# Substitutions in a minibinder against a Paenibacillus DUF1885 family protein

Target, a DUF1885 family protein from Paenibacillus: MSQNAYIRLVKSSAAPEGVTLSDLEQSLHAYQDAVRRTGSQLDWEYENAAFPYTIEPVTPPSEKEPSWLYLRGRESRYRHIALSAIPADTGSEDSCPIVQIALPDGATHGDKSKANELSRFIARSLKAELQLFNGRIMYYNPRK

Starting minibinder: SLSERLEEAEELFSSEAFQDLKENFLEQAESVFKKADSGEKISRDEIENLFYQGEFLFRFQLRILRKALRSQ

Co-folded model of the target and the binder:
């Protein structure tokens, strides 16, 4: 059964207007850079364990441009994670742009662990509200 | 100096990278304990991931301590 975490880009967030798929890909590169710095600091090849995926933009058959990112696992502990940017619903006053992190069917508990780490990293960088896979809400946005 | 090495180690233990790993481990442990208490089946994947996350967190701690012990 698939599960989702949601990063809500509220008005106090860094990008209240939303993010593009290119922005999401840059966030993943920033994560990779951060784990490389941790590895260098600790004299440890940490990055290989911390981000064991390849990043694959996906163009659905009915579309002309990529609309989501598929993270393909590179070892048996990790199968896959999906990320997408969803714009605000123009028909709703309370709607906000969202980054969705999904655990597709067949995802492992290793994927869930990494998805939690990625969702926290991205939400912190965007100063957003994060709804975790267990339903808990984390606030990285200024609240005044 | 000793106080400088302790301060450096404290900063690394308080880092977002370390804290995120600790929180993930505790969340996974809570899931497993709840299933054990209720009699719900726990998959091999979930158990193996919990142990892996615990070993990884322990290794992270050892790396921090190793760095602190090597400081001049």
């Amino acid at each position: 059964m698939s599960q989702n975490a949601y990063i809500r880009l509220v008005k106090s967030s860094a990008a209240p207007e939303g993010v593009t798929l290119s922005d999401l890909e840059q966030s993943l590169h920033a994560y990779q850079d951060a784990v490389r710095r941790t590895g260098s600091q600790l004299d440890w090849e940490y990055e290989n364990a911390a981000f064991p995926y390849t990043i694959e933009p996906v163009t659905p058959p009915s579309e002309k441009e990529p609309s989501w990112l598929y993270l393909r696992g590179r070892e048996s502990r990790y199968r896959h994670i999906a990320l997408s940017a969803i714009p605000a619903d123009t028909g709703s006053e309370d709607s906000c742009p969202i980054v969705q992190i999904a655990l597709p069917d067949g995802a492992t508990h290793g994927d869930k662990s990494k998805a939690n780490e990625l969702s926290r990293f991205i939400a912190r960088s965007l100063k957003a509200e994060l709804q975790l896979f267990n339903g808990r809400i984390m606030y990285y946005n200024p609240r005044k | 100096s000793l106080s400088e090495r302790l301060e450096e180690a404290e900063e690394l233990f308080s880092s977002e990278a370390f804290q995120d790993l600790k929180e993930n481990f505790l969340e996974q442990a809570e899931s497993v304990f709840k299933k054990a208490d209720s009699g719900e089946k726990i998959s091999r994947d979930e158990i193996e991931n919990l142990f892996y996350q615990g070993e990884f967190l322990f290794r992270f701690q050892l790396r921090i301590l190793r760095k602190a012990l090597r400081s001049q």

All structures and outcomes here were computed rather than measured, so read each effect on binding as a prediction.

## Glu46→Arg

Once Glu46→Arg was made in the binder's third helix, the predicted interaction was severely undermined. Both side chains rested against the target's His109, so the contacts alone did not explain the drop. Arginine's extra length or positive charge may have suited that spot poorly. The starting design remained the baseline, the design on which the next variant was built.

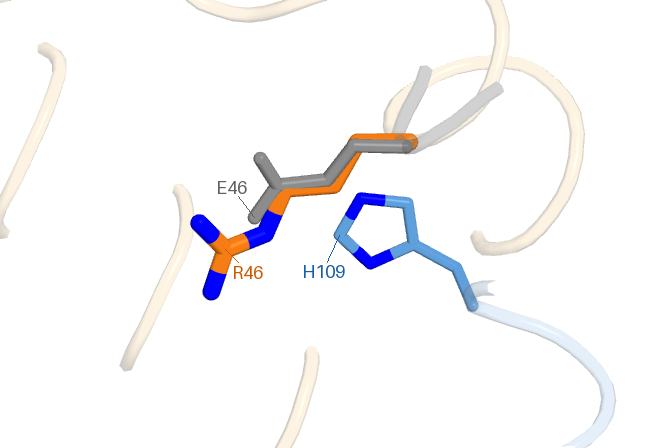
Glu46→Arg beside the target's His109, with the old side chain in gray, the new one in orange and the target in blue. Dashes in these pictures mark polar contacts in a single prediction; the text follows the consensus of the predictions, so the two can differ.

## Asn24→Tyr and Gln53→Arg

When the binder took on Asn24→Tyr in helix 2 and Gln53→Arg in helix 3, the result was a large loss of predicted binding. Asn24 had hydrogen-bonded to the target's Glu117 and Ser113 backbone, while Gln53 had only grazed those residues. The variant could not be placed reliably on the target. Larger side chains may have crowded this patch, but neither substitution could be blamed individually.

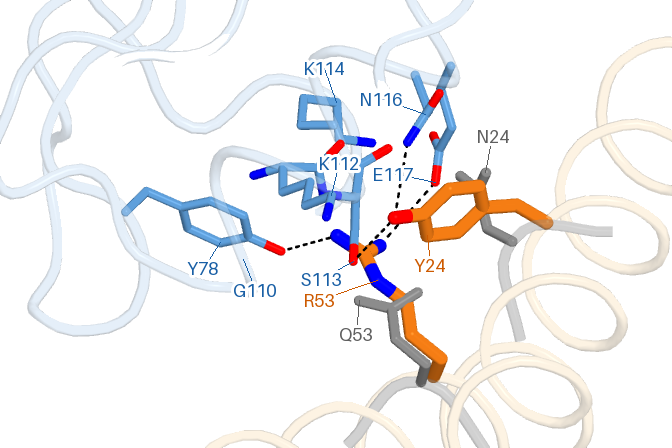
Asn24→Tyr and Gln53→Arg among target residues including Ser113, Lys114, Asn116 and Glu117.

## Ile64→Leu

What Ile64→Leu did, basically, was reduce predicted binding. Either side chain at this helix 3 position only brushed the target's Leu42. Nearby, the binder's Arg63 gained a hydrogen bond to the Leu42 backbone, while its Lys67 stopped leaning on target Gln41. Moving a side chain's branch point may have been enough to disturb its neighbors.

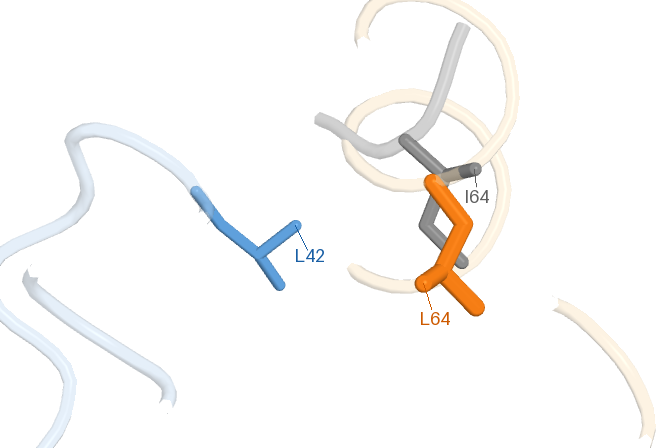
Ile64→Leu next to the target's Leu42.

## Glu46→Val

Relative to the baseline, Glu46→Val made the modeled interaction much weaker. Glutamate had lain against the target's His109, and with valine no dependable arrangement of the complex emerged. Taken with the arginine result, this suggested that neither a short, branched hydrocarbon nor a long cation could replace a medium-length polar side chain here.

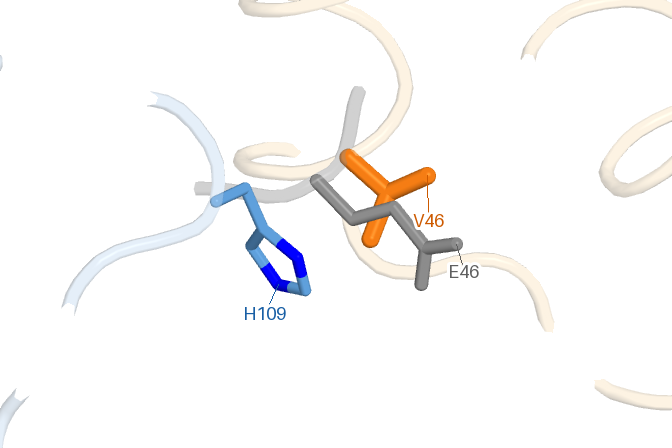
Glu46→Val with the target's His109.

## Arg59→Ile

With Arg59→Ile made in helix 3, the predicted interaction stayed about as it was. Isoleucine lay against the target's Trp44 as arginine had, and the binder's Ile64 settled onto target Leu42. Arginine had probably contributed through its hydrocarbon stem, a role isoleucine could also fill. The substitution was not carried forward.

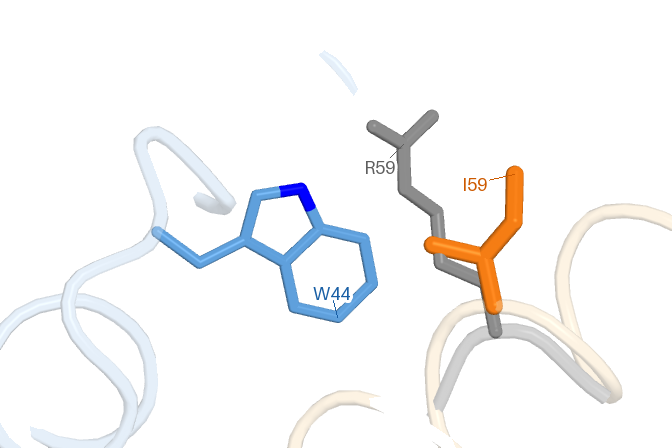
Arg59→Ile beside the target's Trp44.

## Glu16→Asn

Giving the binder Glu16→Asn in helix 2 resulted in an improvement in predicted binding. Glutamate had both touched the target's Arg124 and formed a salt bridge with it, whereas asparagine kept only the packing. No new contact explained the gain. Exposed salt bridges often yield little because water competes for both charges, and the binder's Asp20 already paired with Arg124. This variant became the baseline.

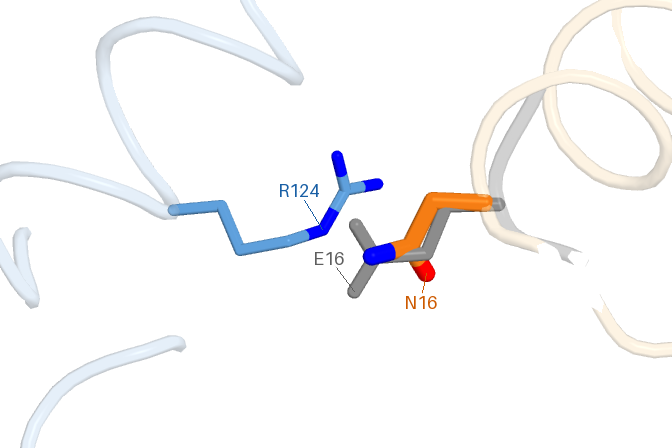
Glu16→Asn beside the target's Arg124.

## Gln28→Tyr

What Gln28→Tyr did was sharply reduce computed binding. This helix 2 residue traded a hydrogen bond to the target's Ser113 for contact with its His109. The binder's Asp45 lost its hydrogen bonds to His109, and its Asp20 came away from target Arg120. New packing by binder Asn24 and Gln53 did not compensate. The ring may have intruded on a histidine that was already well engaged.

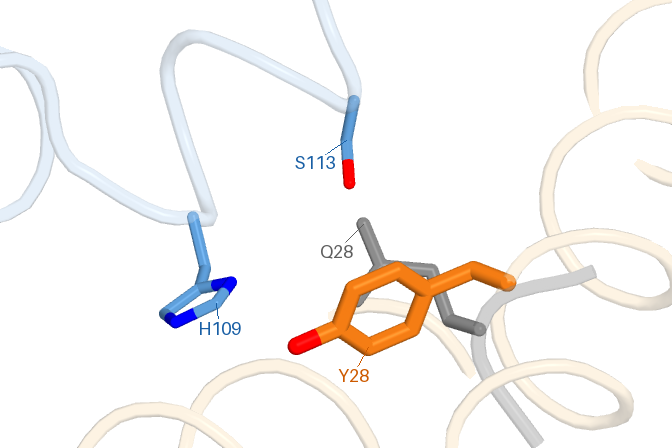
Gln28→Tyr with the target's His109 and Ser113.

## Arg63→Lys

Relative to the baseline, Arg63→Lys in helix 3 made the predicted interaction neither clearly stronger nor weaker. Lysine still lay across the target's Leu42 and Trp44 but lacked arginine's hydrogen bond to the Asp43 backbone. That bond was either dispensable or offset by a new one between binder Gln53 and target Ser113. Arg63 was retained.

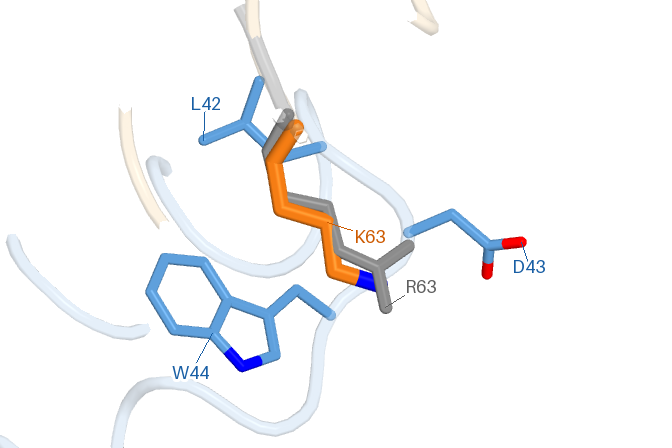
Arg63→Lys with the target's Leu42, Asp43 and Trp44.

## Asp45→Arg and Arg63→Phe

Once Asp45→Arg and Arg63→Phe were made, the modeled interaction was badly undermined. Near the start of helix 3, Asp45 had hydrogen-bonded to the target's His109, and farther along Arg63 had engaged target Leu42, Asp43 and Trp44. The variant's position on the target was too uncertain to read new contacts. The charge reversal, the rigid ring or both could have been responsible.

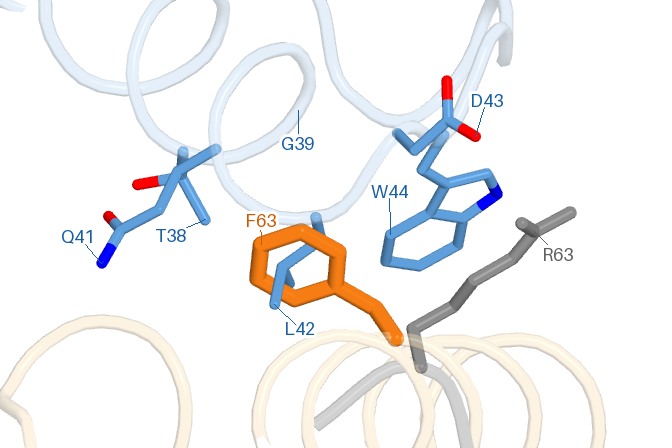
Arg63→Phe, with the variant laid onto the earlier design's pose, near target residues including Leu42, Asp43 and Trp44.

## Leu12→Phe and Phe56→Val

When the binder took on Leu12→Phe in helix 1 and Phe56→Val in helix 3, predicted binding improved. Leu12 had scarcely reached the target's Gln41 and Leu42, while the larger phenylalanine sat against both. Phe56 had covered target Trp44, Tyr46 and Ala49, of which valine kept only Trp44. Fuller packing at position 12 was a plausible cause, but neither substitution was tested alone. Both entered the baseline alongside Asn16.

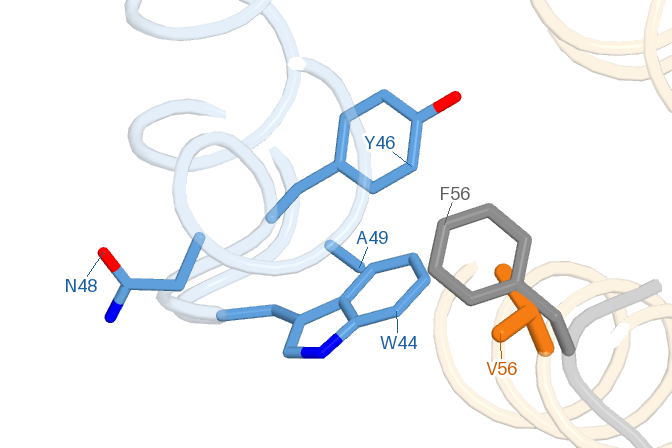
Phe56→Val with the target's Trp44, Tyr46, Asn48 and Ala49.

## Glu30→Lys and Tyr52→His

The effect of Glu30→Lys with Tyr52→His was to reduce predicted binding. Position 30, in helix 2, had no lasting contact with the target before or after. In helix 3, His52 kept tyrosine's contact with target Arg77 and added a hydrogen bond to Tyr78. The contacts left the decline unexplained, a reminder that an added hydrogen bond does not guarantee a better design.

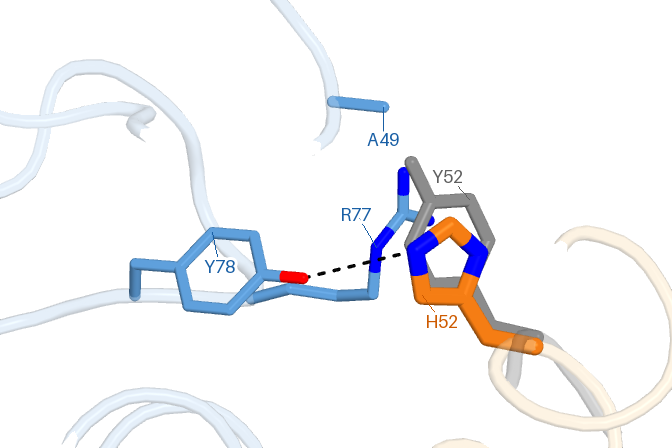
Tyr52→His with the target's Ala49, Arg77 and Tyr78.

## Leu21→Lys and Asp45→Gln

Compared with the baseline, Leu21→Lys and Asp45→Gln made the computed interaction weaker. In helix 2, Lys21 kept leucine's contact with the target's Tyr46 and formed a salt bridge with its Glu117, but also approached the like charge of target Lys114. Gln45 held on to the target's His109 backbone while losing aspartate's hydrogen bond to the ring and its contact with Thr108. Binder Glu23 also stopped resting on target Arg120. Either repulsion or the lost contacts could have outweighed the new bridge.

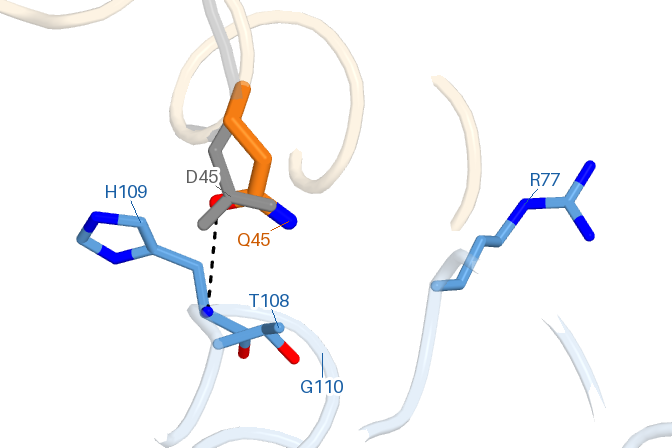
Asp45→Gln with the target's Arg77, Thr108, His109 and Gly110.

## Val56→Ala

Once Val56→Ala was made, the predicted interaction was greatly weakened. Valine had sat against the target's Trp44, which alanine's lone methyl group hardly reached. Since phenylalanine had also made that contact, position 56 appeared to need enough hydrophobic bulk to meet the tryptophan. Val56 stayed.

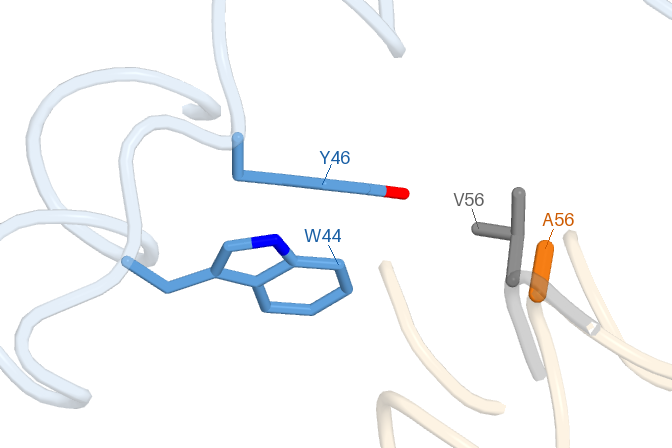
Val56→Ala with the target's Trp44 and Tyr46.

## Glu27→Val and Arg63→His

Giving the binder Glu27→Val and Arg63→His resulted in a loss of modeled binding. In helix 2, Glu27 had hydrogen-bonded to the target's Asn134, whereas valine found no consistent partner. His63 stayed against target Leu42 and Trp44 without bonding to the Asp43 backbone, and binder Val56 picked up target Ala49. Lysine at position 63 had shed the same bond harmlessly, which pointed toward position 27 without proving it.

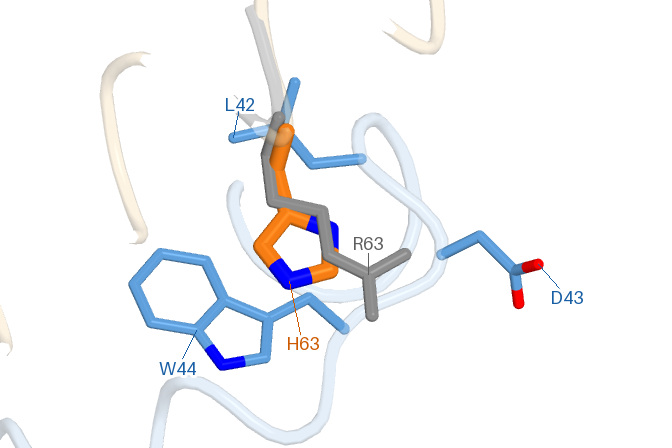
Arg63→His with the target's Leu42, Asp43 and Trp44.

## Glu27→Gln

What Glu27→Gln did, in essence, was lower predicted binding. The hydrogen bond to the target's Asn134 disappeared, leaving glutamine to skim target Asn116, Arg120, Asn134 and Arg136. Glutamine has nearly glutamate's shape, so the charge probably mattered. A carboxylate is a strong hydrogen-bond acceptor and would suit a surface bearing arginines.

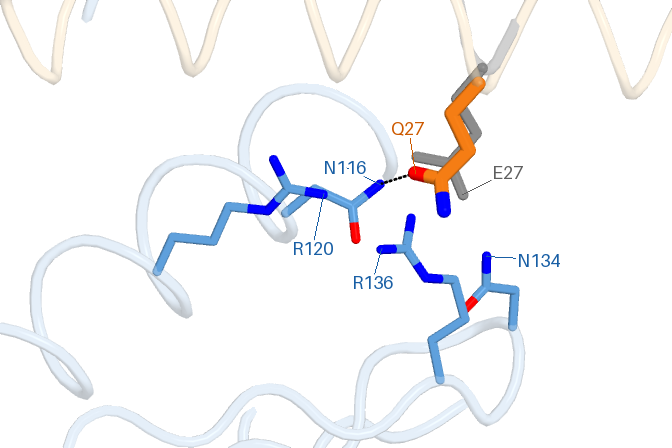
Glu27→Gln with the target's Asn116, Arg120, Asn134 and Arg136.

## Glu46→Gln

Relative to the baseline, Glu46→Gln left the predicted interaction about as strong. Glutamine preserved the contact with the target's His109, although binder Glu23 lost its packing against target Arg120. Set beside the arginine and valine variants, this suggested that size and polarity mattered more than negative charge at position 46. Glu46 was kept.

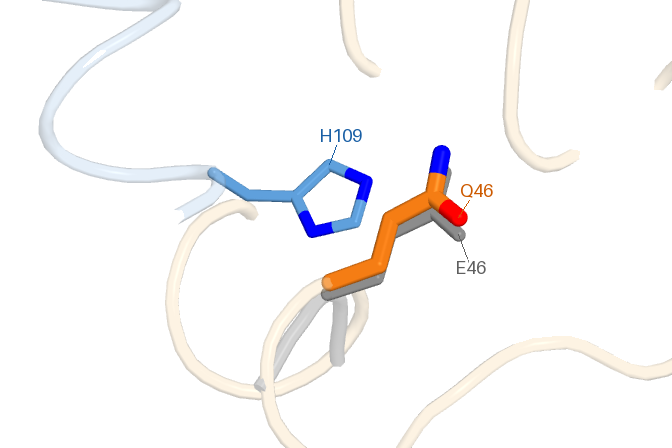
Glu46→Gln beside the target's His109.

## Glu23→Asp

After Glu23→Asp was made in helix 2, the modeled interaction was essentially preserved. Glutamate had lain along the target's Arg120 and formed salt bridges with it and Arg136, while the shorter aspartate only just reached Arg120. Those bridges apparently added little overall. The baseline did not change.

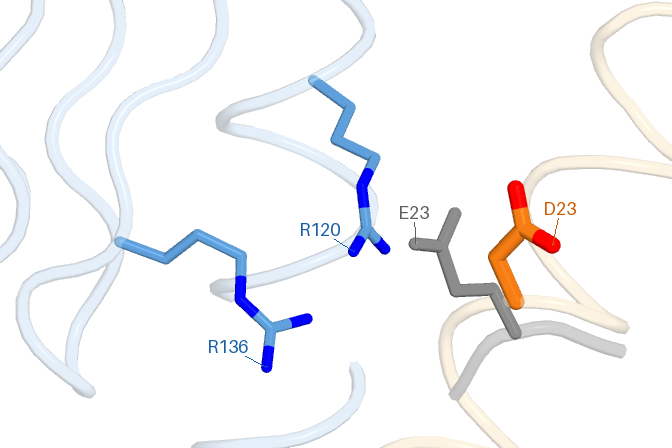
Glu23→Asp with the target's Arg120 and Arg136.

## Asp20→Tyr and Ser43→Ala

When the binder took on Asp20→Tyr in helix 2 and Ser43→Ala in a loop, the result was a steep loss of predicted binding. Asp20 had rested on the target's Arg120 and paired with its Arg124, but tyrosine lay against target Glu117 and Phe121 instead. The binder's Asn16 and Glu23 lost their packing against those arginines, and its Asn24 lost the hydrogen bond to Glu117. Position 43 only grazed target His109 either way, making tyrosine the likelier cause, though it was not tested alone.

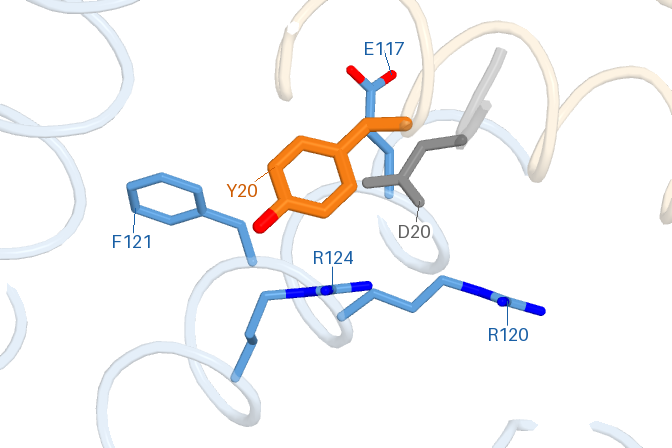
Asp20→Tyr with the target's Glu117, Arg120, Phe121 and Arg124.

## Asn24→Ser

What Asn24→Ser did was boost predicted binding. Serine kept the hydrogen bond to the target's Ser113 backbone, gave up the one to Glu117, and nestled against Asn116 and Glu117. Elsewhere, binder Gln53 gained a hydrogen bond to target Tyr78, while binder Asp45 lost its bond to the His109 side chain. A smaller polar residue may have let helix 2 sit more comfortably. The substitution was kept.

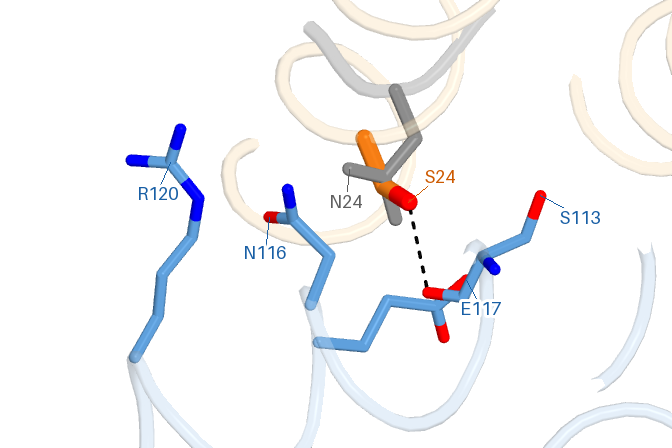
Asn24→Ser with the target's Ser113, Asn116, Glu117 and Arg120.

## The resulting design

The best design combined Leu12→Phe, Glu16→Asn, Asn24→Ser and Phe56→Val. It was predicted to bind far better than the starting minibinder, and its interface was modeled with confidence.

Final sequence: SLSERLEEAEEFFSSNAFQDLKESFLEQAESVFKKADSGEKISRDEIENLFYQGEVLFRFQLRILRKALRSQ

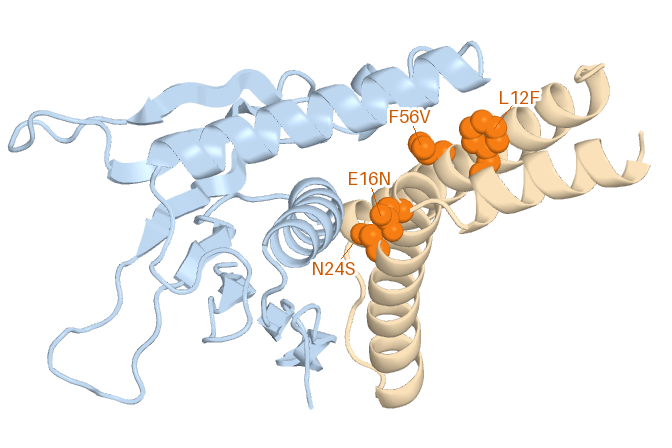
The whole final complex, with the target in pale blue, the binder in pale orange and the side chains that differ from the start as orange spheres.

## What this target wants from a binder

The predictions favored hydrophobic cover over the target's Leu42, Trp44 and Tyr46. The binder supplied it through Phe12, Val56, Phe60 and Ile64, together with the long side chains of Arg59, Arg63 and Lys67. Valine sufficed at position 56 alongside Phe12, but alanine appeared too small. Position 59 tolerated isoleucine, and position 63 tolerated lysine.

Around the target's His109 and Ser113, the models favored polar residues of modest size: the binder's Ser24, Asp45, Asn49 and Gln53, with glutamate or glutamine at position 46. They argued against arginine or valine at 46 and tyrosine at 28. Variants with tyrosine at 24 or a replacement for Asp45 also fared poorly, though each carried a second substitution.

Along the target's Arg120, Arg124 and Asn134, the predictions favored keeping the binder's Glu27 and probably Asp20 acidic. Neutral asparagine was preferred to glutamate at position 16, and position 23 could be shortened. Overall, they favored side chains that fitted their sites and preserved neighboring contacts over simply accumulating salt bridges and hydrogen bonds.